Reading a nanobody interface, one round at a time

The surface our nanobody covers lies on a YCII-related domain-containing protein from Dickeya. It takes in a helical patch of mixed hydrophobic and charged residues, portions of strands, and two loops, one of them acidic.

Target sequence: MLHAITLEYSSTKHELEKHIDAHKKWLADNIKQGRVVFAGPLEDGTGGFILAYASDSAAVTAALSDDPFVNLGLVRVDIKTIEPAICSGHFYAGWAGDAKAL

Starting nanobody: ELQLVESGGGLVQAGGSLTVSCAASGSIDDFNSVGWSRQAPGKERELVAEIAMFDFIYYADTVKGRFTISRDNAKNTLYLQMNSLKPEDTAMYYCAATYYDPERRKRTDYWGQGTQVTVSG

A model of the two together, with the target as the first chain:
Amino acid sequence: MLHAITLEYSSTKHELEKHIDAHKKWLADNIKQGRVVFAGPLEDGTGGFILAYASDSAAVTAALSDDPFVNLGLVRVDIKTIEPAICSGHFYAGWAGDAKAL
Amino acid sequence: ELQLVESGGGLVQAGGSLTVSCAASGSIDDFNSVGWSRQAPGKERELVAEIAMFDFIYYADTVKGRFTISRDNAKNTLYLQMNSLKPEDTAMYYCAATYYDPERRKRTDYWGQGTQVTVSG
């Protein structure tokens, strides 16, 4: 399953900046381990977005608890778990579940 | 309240260069994003360049490779260096900043009055 994660800022820019390097390291490690597909800032400046891949939402929650933004309470977390139904033919099949590639 | 004042606009020949500046009355480092938008006569305002959170930089496709955004936090000044100017770049150029209050969950946008850039030829 795919997990759409929104990290809305709940702290000041200055507090977030103290932990940005550790947050980026957490992202890089989880990308290398295959748990994070991609991440980036929201265009409206209110937070960041993470697309995660896991069969178990508890594994996603556990991984997020190691992110300093999350465990220090600097963001509000929203998670929407998705069963992929349709996808592009360019989308990696290993993340697509049973989605129909078009 | 943050005040933004643009300067450095003017008339320039096609292929020329120009730098516009934006002086802020307060710290621009406190904002979630700072950037430049433009509006040509009869067109909608469009984002040109932006420095977002954690120094991510965005450029509109129409200006990539020609324009460079930068800032000097010590002087509270935002810059747009415009190279290889085209008549299509003629517009009013606005400095903008966005603040997100995480406690109130409220976004506030601040705009300058604009500086005119006119590209002839």
């Amino acid at each position: 399953m795919l997990h759409a994660i929104t990290l809305e800022y709940s702290s000041t820019k200055h507090e977030l900046e103290k932990h940005i390097d550790a947050h980026k390291k957490w992202l890089a490690d989880n990308i290398k381990q295959g748990r994070v597909v991609f991440a980036g800032p929201l265009e409206d400046g209110t937070g960041g977005f993470i697309l995660a891949y896991a069969s178990d939402s508890a594994a996603v929650t556990a991984a997020l608890s190691d992110d300093p933004f999350v465990n220090l309470g600097l963001v509000r977390v929203d998670i929407k778990t998705i069963e992929p139904a349709i996808c592009s033919g360019h989308f990696y099949a290993g993340w697509a579940g049973d989605a129909k590639a078009l | 309240e943050l005040q933004l004042v643009e300067s450095g606009g003017g008339l320039v020949q096609a292929g020329g260069s120009l730098t516009v500046s934006c002086a802020a009355s307060g710290s621009i480092d406190d904002f979630n994003s700072v950037g430049w938008s433009r509006q040509a006569p009869g067109k909608e305002r469009e984002l040109v360049a932006e420095i977002a959170m954690f120094d991510f930089i965005y450029y509109a496709d129409t200006v990539k490779g020609r324009f460079t955004i930068s800032r000097d936090n010590a002087k509270n000044t935002l810059y747009l260096q415009m190279n290889s100017l085209k008549p299509e770049d003629t517009a009013m150029y606005y400095c903008a900043a966005t603040y997100y209050d995480p406690e109130r969950r409220k976004r506030t946008d601040y705009w300058g009055q604009g500086t005119q850039v006119t590209v002839s030829g």

Structures and binding changes alike are computed predictions for each variant, not measurements. Numbering runs sequentially along each chain and follows no antibody scheme. Every swap is made in the binder and judged against the incumbent, the best design so far.

We begin in CDR2, the second of the nanobody's three binding loops. Does Phe54 to Ile compromise recognition of the target?

Prediction: Yes, severely. The phenylalanine rests against target Tyr9, Leu16, Glu17, Ile20 and Phe69, and with isoleucine the binder cannot be placed reliably. This largely hydrophobic patch seems to suit a broad ring better than a smaller, branched side chain. We keep the starting design.

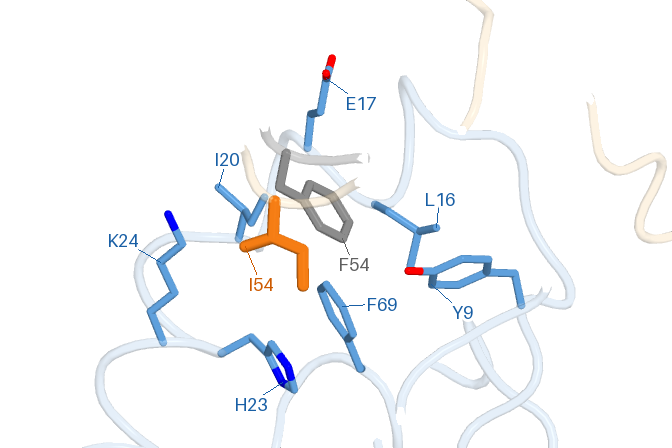
Phe54 to Ile, with the old side chain gray, the new one orange, and target residues including Tyr9, Leu16, Ile20 and Phe69 blue. Throughout, dashed lines are the polar contacts of just the one model drawn; the discussion ignores those that don't recur across predictions.

Would Asp30 to Leu in CDR1, together with Glu103 to Asp in CDR3, help or hurt the interaction?

Prediction: Neither, really. Asp30 only grazes target Lys13, and leucine finds no lasting partner. Position 103 has no steady contact before or after. There is apparently little to lose here, and the incumbent stays.

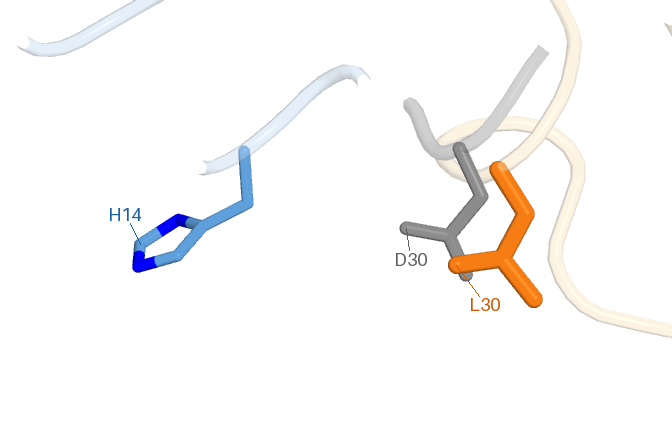
Asp30 to Leu, shown with target His14.

True or false: Arg105 to Tyr, in CDR3, weakens the modelled binding.

Prediction: True, it becomes weaker. The arginine forms a salt bridge with target Glu8 and lies against target Arg76, despite their shared positive charge. The tyrosine variant yields no trustworthy arrangement, so we can only suspect that the salt bridge is missed. Arginine stays.

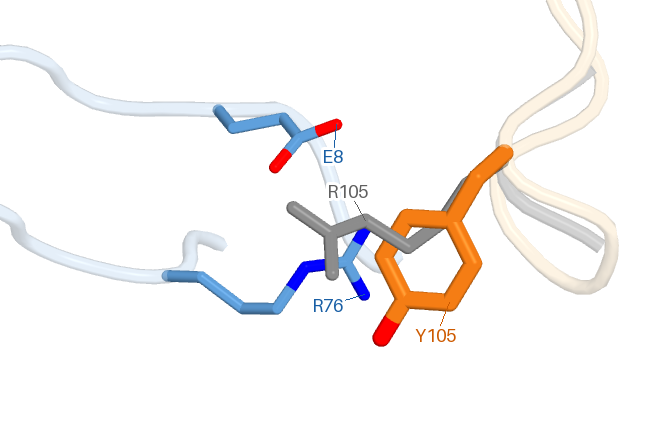
Arg105 to Tyr, shown with target Glu8 and Arg76.

Does pairing Tyr100 to Asp with Pro102 to Leu, both in CDR3, sacrifice predicted binding strength?

Prediction: Yes, a great deal. Tyr100 hydrogen-bonds to target Glu8 and sits against it and target Thr46. Pro102 covers target Ser10 and Ser11, while its backbone hydrogen-bonds to target Arg76. After the swaps, the binder's position is uncertain. An aspartate near Glu8 could be repelled, but we cannot divide the blame, and both swaps are dropped.

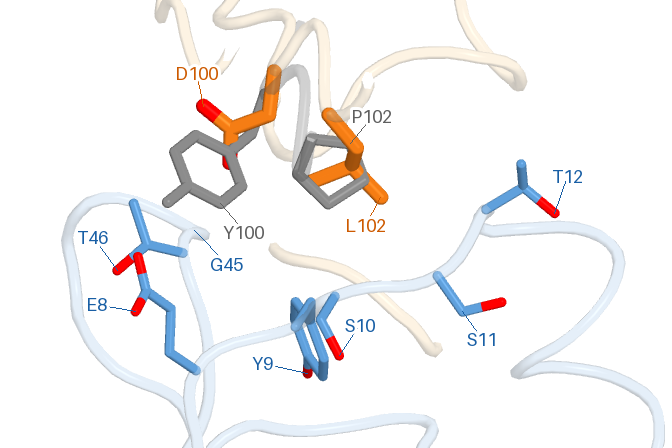
Tyr100 to Asp and Pro102 to Leu, with target residues including Glu8, Ser10, Ser11 and Thr46.

Tell me plainly: does Phe54 to Leu help or harm the computed binding?

Prediction: It harms it badly. As with isoleucine, a ring nestled in the target's hydrophobic patch gives way to a complex that cannot be modelled with confidence. Being greasy appears insufficient without the size or flat shape of phenylalanine, which we retain.

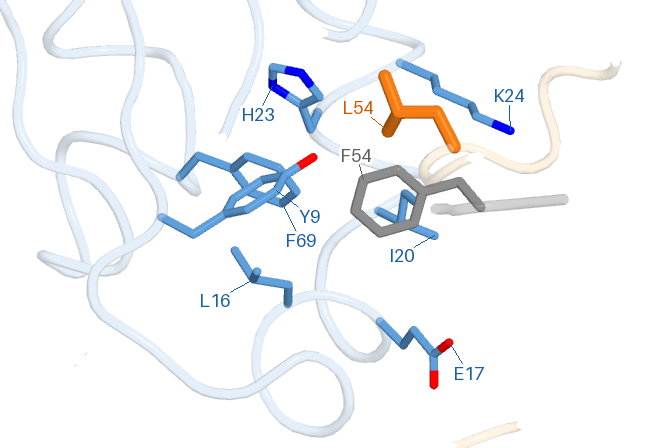
Phe54 to Leu, with target residues including Tyr9, Leu16, Ile20 and Phe69.

Does Ala52 to Leu, in CDR2, compromise recognition?

Prediction: No, recognition improves. Alanine makes no consistent contact, whereas leucine reaches target Pro41 and Glu43. A proline ring and the carbon stem of a glutamate both offer nonpolar surface, which the longer side chain probably helps bury. This variant becomes the incumbent.

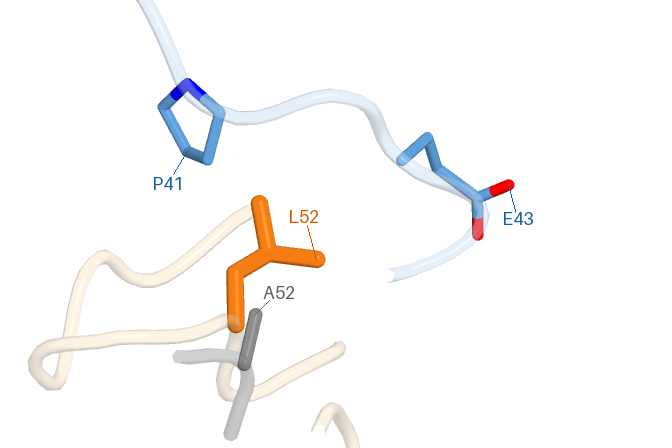
Ala52 to Leu, shown with target Pro41 and Glu43.

Would Tyr100 to Asn help or hurt the interaction?

Prediction: It would hurt. Asparagine gives up the hydrogen bond and packing with target Glu8 and merely brushes target Thr46. Elsewhere, binder Phe31 loses its backbone hydrogen bond to target Lys13, and binder Phe54 parts from target Phe69. Asparagine can form hydrogen bonds, but it likely lacks tyrosine's reach. The incumbent holds.

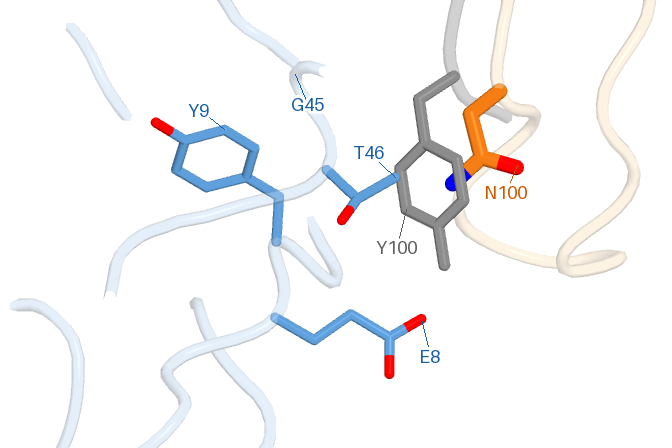
Tyr100 to Asn, shown with target Glu8, Tyr9, Gly45 and Thr46.

True or false: Phe56 to Tyr, in CDR2, is expected to make the nanobody a weaker binder.

Prediction: False, it becomes a stronger one. The ring keeps its place on target Pro41 and now also meets target Lys24. The added hydroxyl may suit that more polar neighbor, although no hydrogen bond appears. Tyr56 joins Leu52 in the incumbent.

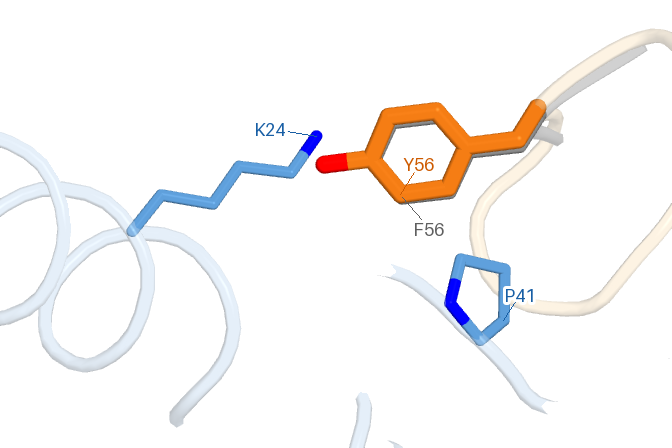
Phe56 to Tyr, shown with target Lys24 and Pro41.

Do Glu50 to Gly in CDR2 and Arg107 to His in CDR3 together sacrifice modelled binding strength?

Prediction: Yes, heavily. Glycine removes a like-charge encounter with target Glu43, but also the packing there. Arg107 lies against target Asp44, while histidine instead meets target Glu8, Tyr9 and Thr46 and hydrogen-bonds to the Tyr9 backbone. Other contacts rearrange too: binder Tyr58 gains target Glu43, for example, while binder Tyr56 loses target Lys24. The shifted fit may be poorer, but this mix of gains and losses does not clearly explain so large a drop. Neither swap is kept.

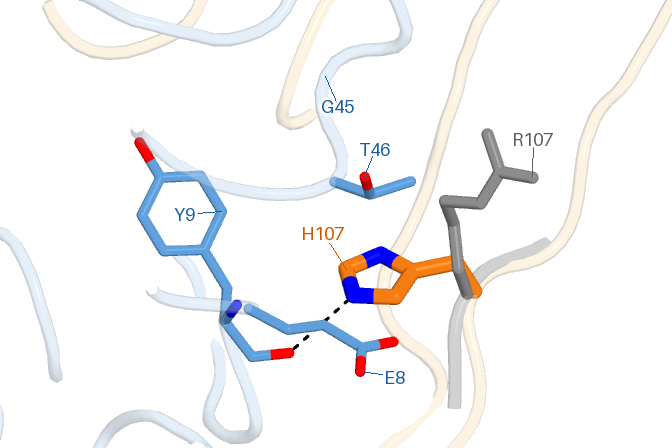
Arg107 to His, with the old binder laid onto the new pose, beside target Glu8, Tyr9, Gly45 and Thr46.

Plainly, now: does Tyr100 to Glu help or harm predicted binding?

Prediction: It does great harm. In place of tyrosine's hydrogen bond and packing, a negative charge sits near target Glu8. Binder Asp29 also loses its salt bridge to target Lys13, and binder Phe31 its backbone bond to that lysine. Repulsion plausibly compounds the loss of the ring, so tyrosine stays.

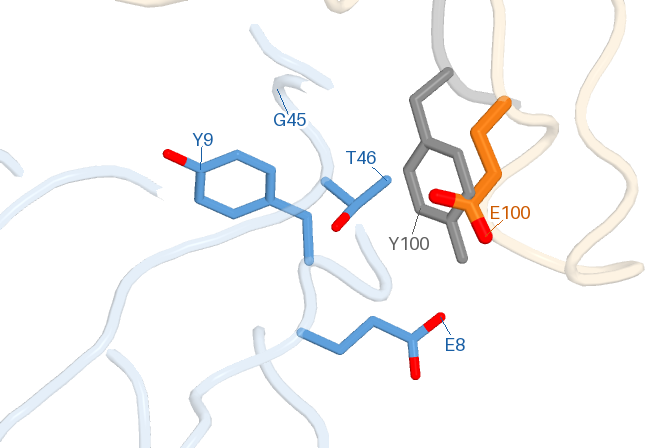
Tyr100 to Glu, shown with target Glu8, Tyr9, Gly45 and Thr46.

Does Ser33 to Asn in CDR1, combined with Thr98 to Val in CDR3, compromise recognition?

Prediction: No, it improves. Serine scarcely reaches target Glu43, whereas asparagine hydrogen-bonds to its backbone. Position 98 skims target Asp44 either way, and binder Glu50 stops pressing against target Glu43. The new hydrogen bond is a tempting explanation, but this round isolates neither swap. Both enter the incumbent.

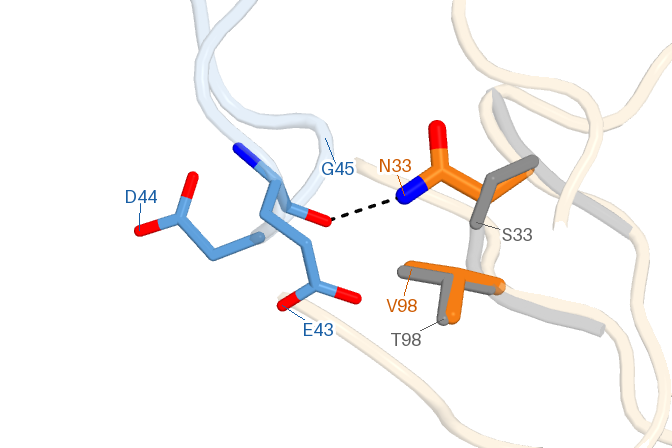
Ser33 to Asn and Thr98 to Val, shown with target Glu43, Asp44 and Gly45.

Would Phe54 to Val help or hurt the interaction?

Prediction: It would hurt. Valine keeps target Glu17 and Ile20 but lets go of target Tyr9, Leu16 and Phe69. Binder Met53 now touches target Leu16, and binder Asp55 forms a salt bridge with target Lys24, yet these apparently cannot replace the ring. Phenylalanine remains.

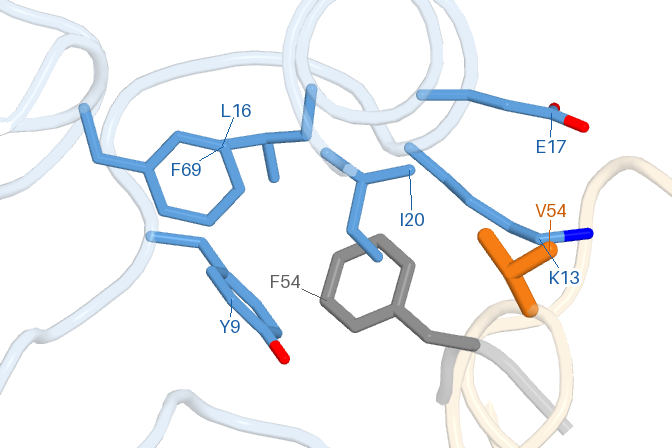
Phe54 to Val, with target residues including Tyr9, Leu16, Glu17, Ile20 and Phe69.

True or false: Arg105 to Tyr, tried now on the present incumbent, weakens computed binding.

Prediction: True, it is weaker here too. Tyrosine lies against target Arg76 and hydrogen-bonds to it, removing the like-charge pairing. However, the salt bridge to target Glu8 disappears, as does binder Pro102's backbone bond to target Arg76. Those seem to be worth more, and we keep arginine.

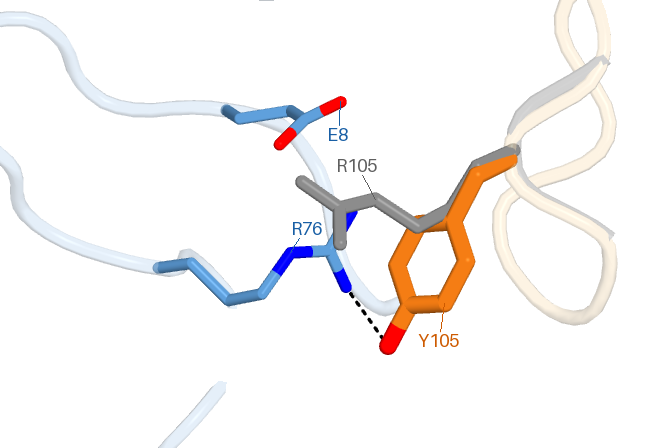
Arg105 to Tyr, beside target Glu8 and Arg76.

Does Asp29 to Glu, in CDR1, sacrifice expected binding strength?

Prediction: No, strength is about the same. The backbone hydrogen bond to target Lys13 survives. The salt bridge to that lysine goes, but so does an unfavorable closeness to target Glu17, and the two effects may cancel. The incumbent is unchanged.

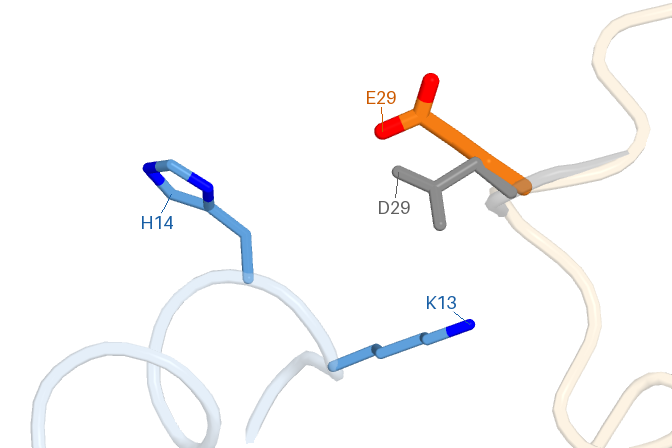
Asp29 to Glu, shown with target Lys13 and His14.

Tell me whether Val98 to Ile helps or harms the modelled binding.

Prediction: Neither, really. Isoleucine settles against target Asp44, which valine only skims, but binder Arg107 loses its hydrogen bond to that residue's backbone. It looks like an even trade, and valine stays.

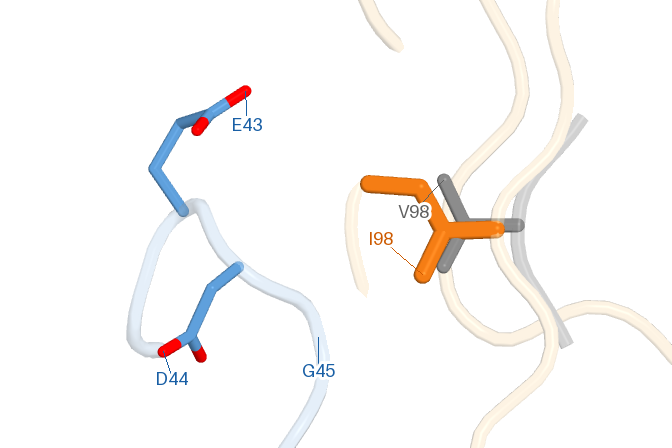
Val98 to Ile, shown with target Glu43, Asp44 and Gly45.

Do Phe31 to Glu and Asn32 to Leu, together in CDR1, compromise recognition?

Prediction: Yes, greatly. Phe31 offers a backbone hydrogen bond to target Lys13, while glutamate bonds to that lysine's backbone and lies against it and target Thr12. Leucine loses Asn32's packing on target Gly45 and its hydrogen bond to that backbone. Binder Asp29's salt bridge and binder Leu52's contact with target Glu43 also vanish. The missing asparagine may matter, but either swap could be responsible, and both are dropped.

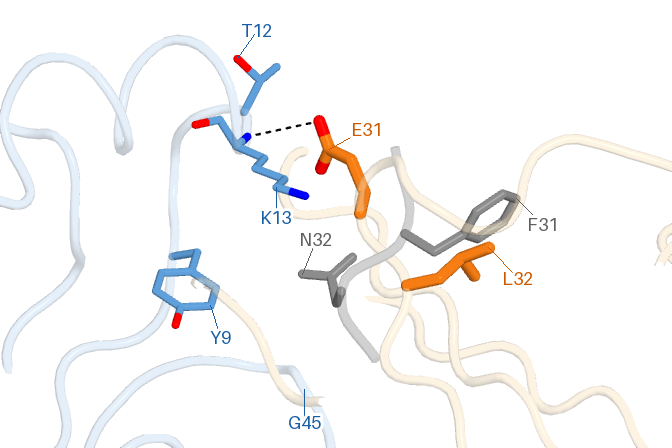
Phe31 to Glu and Asn32 to Leu, shown with target Tyr9, Thr12, Lys13 and Gly45.

The best design of the series carries Ser33 to Asn, Ala52 to Leu, Phe56 to Tyr and Thr98 to Val. It ranks far above the start, and its interface is predicted with confidence.

Final nanobody: ELQLVESGGGLVQAGGSLTVSCAASGSIDDFNNVGWSRQAPGKERELVAEILMFDYIYYADTVKGRFTISRDNAKNTLYLQMNSLKPEDTAMYYCAAVYYDPERRKRTDYWGQGTQVTVSG

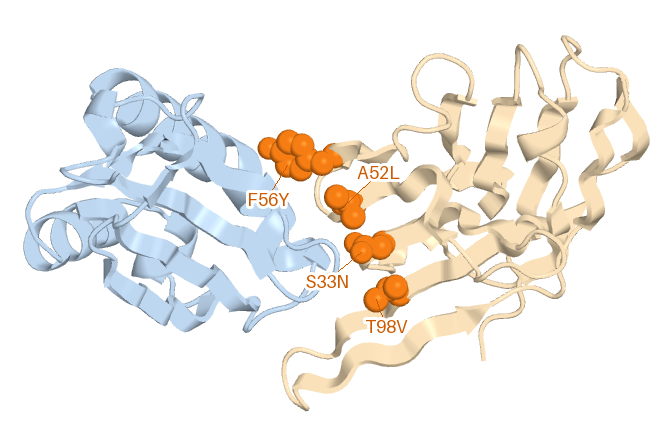
The whole final complex, with the target pale blue, the binder pale orange, and side chains that differ from the start as orange spheres.

So what does this target want from a binder? In CDR2, the predictions favor phenylalanine at 54 for the hydrophobic patch, with leucine at 52 and tyrosine at 56 around target Pro41. In CDR3, they favor tyrosine at 100 and arginine at 105, both long enough to offer target Glu8 a polar partner. They also lean toward asparagines at 32 and 33, which bond to the backbone of the target's acidic loop, and toward proline at 102, though that evidence comes from paired swaps. Binder positions 29, 30, 98 and 103 tolerate the changes tried. What the predictions discourage is replacing the rings at 54 and 100 with smaller side chains, putting an acid beside target Glu8, or giving up the salt bridge to it.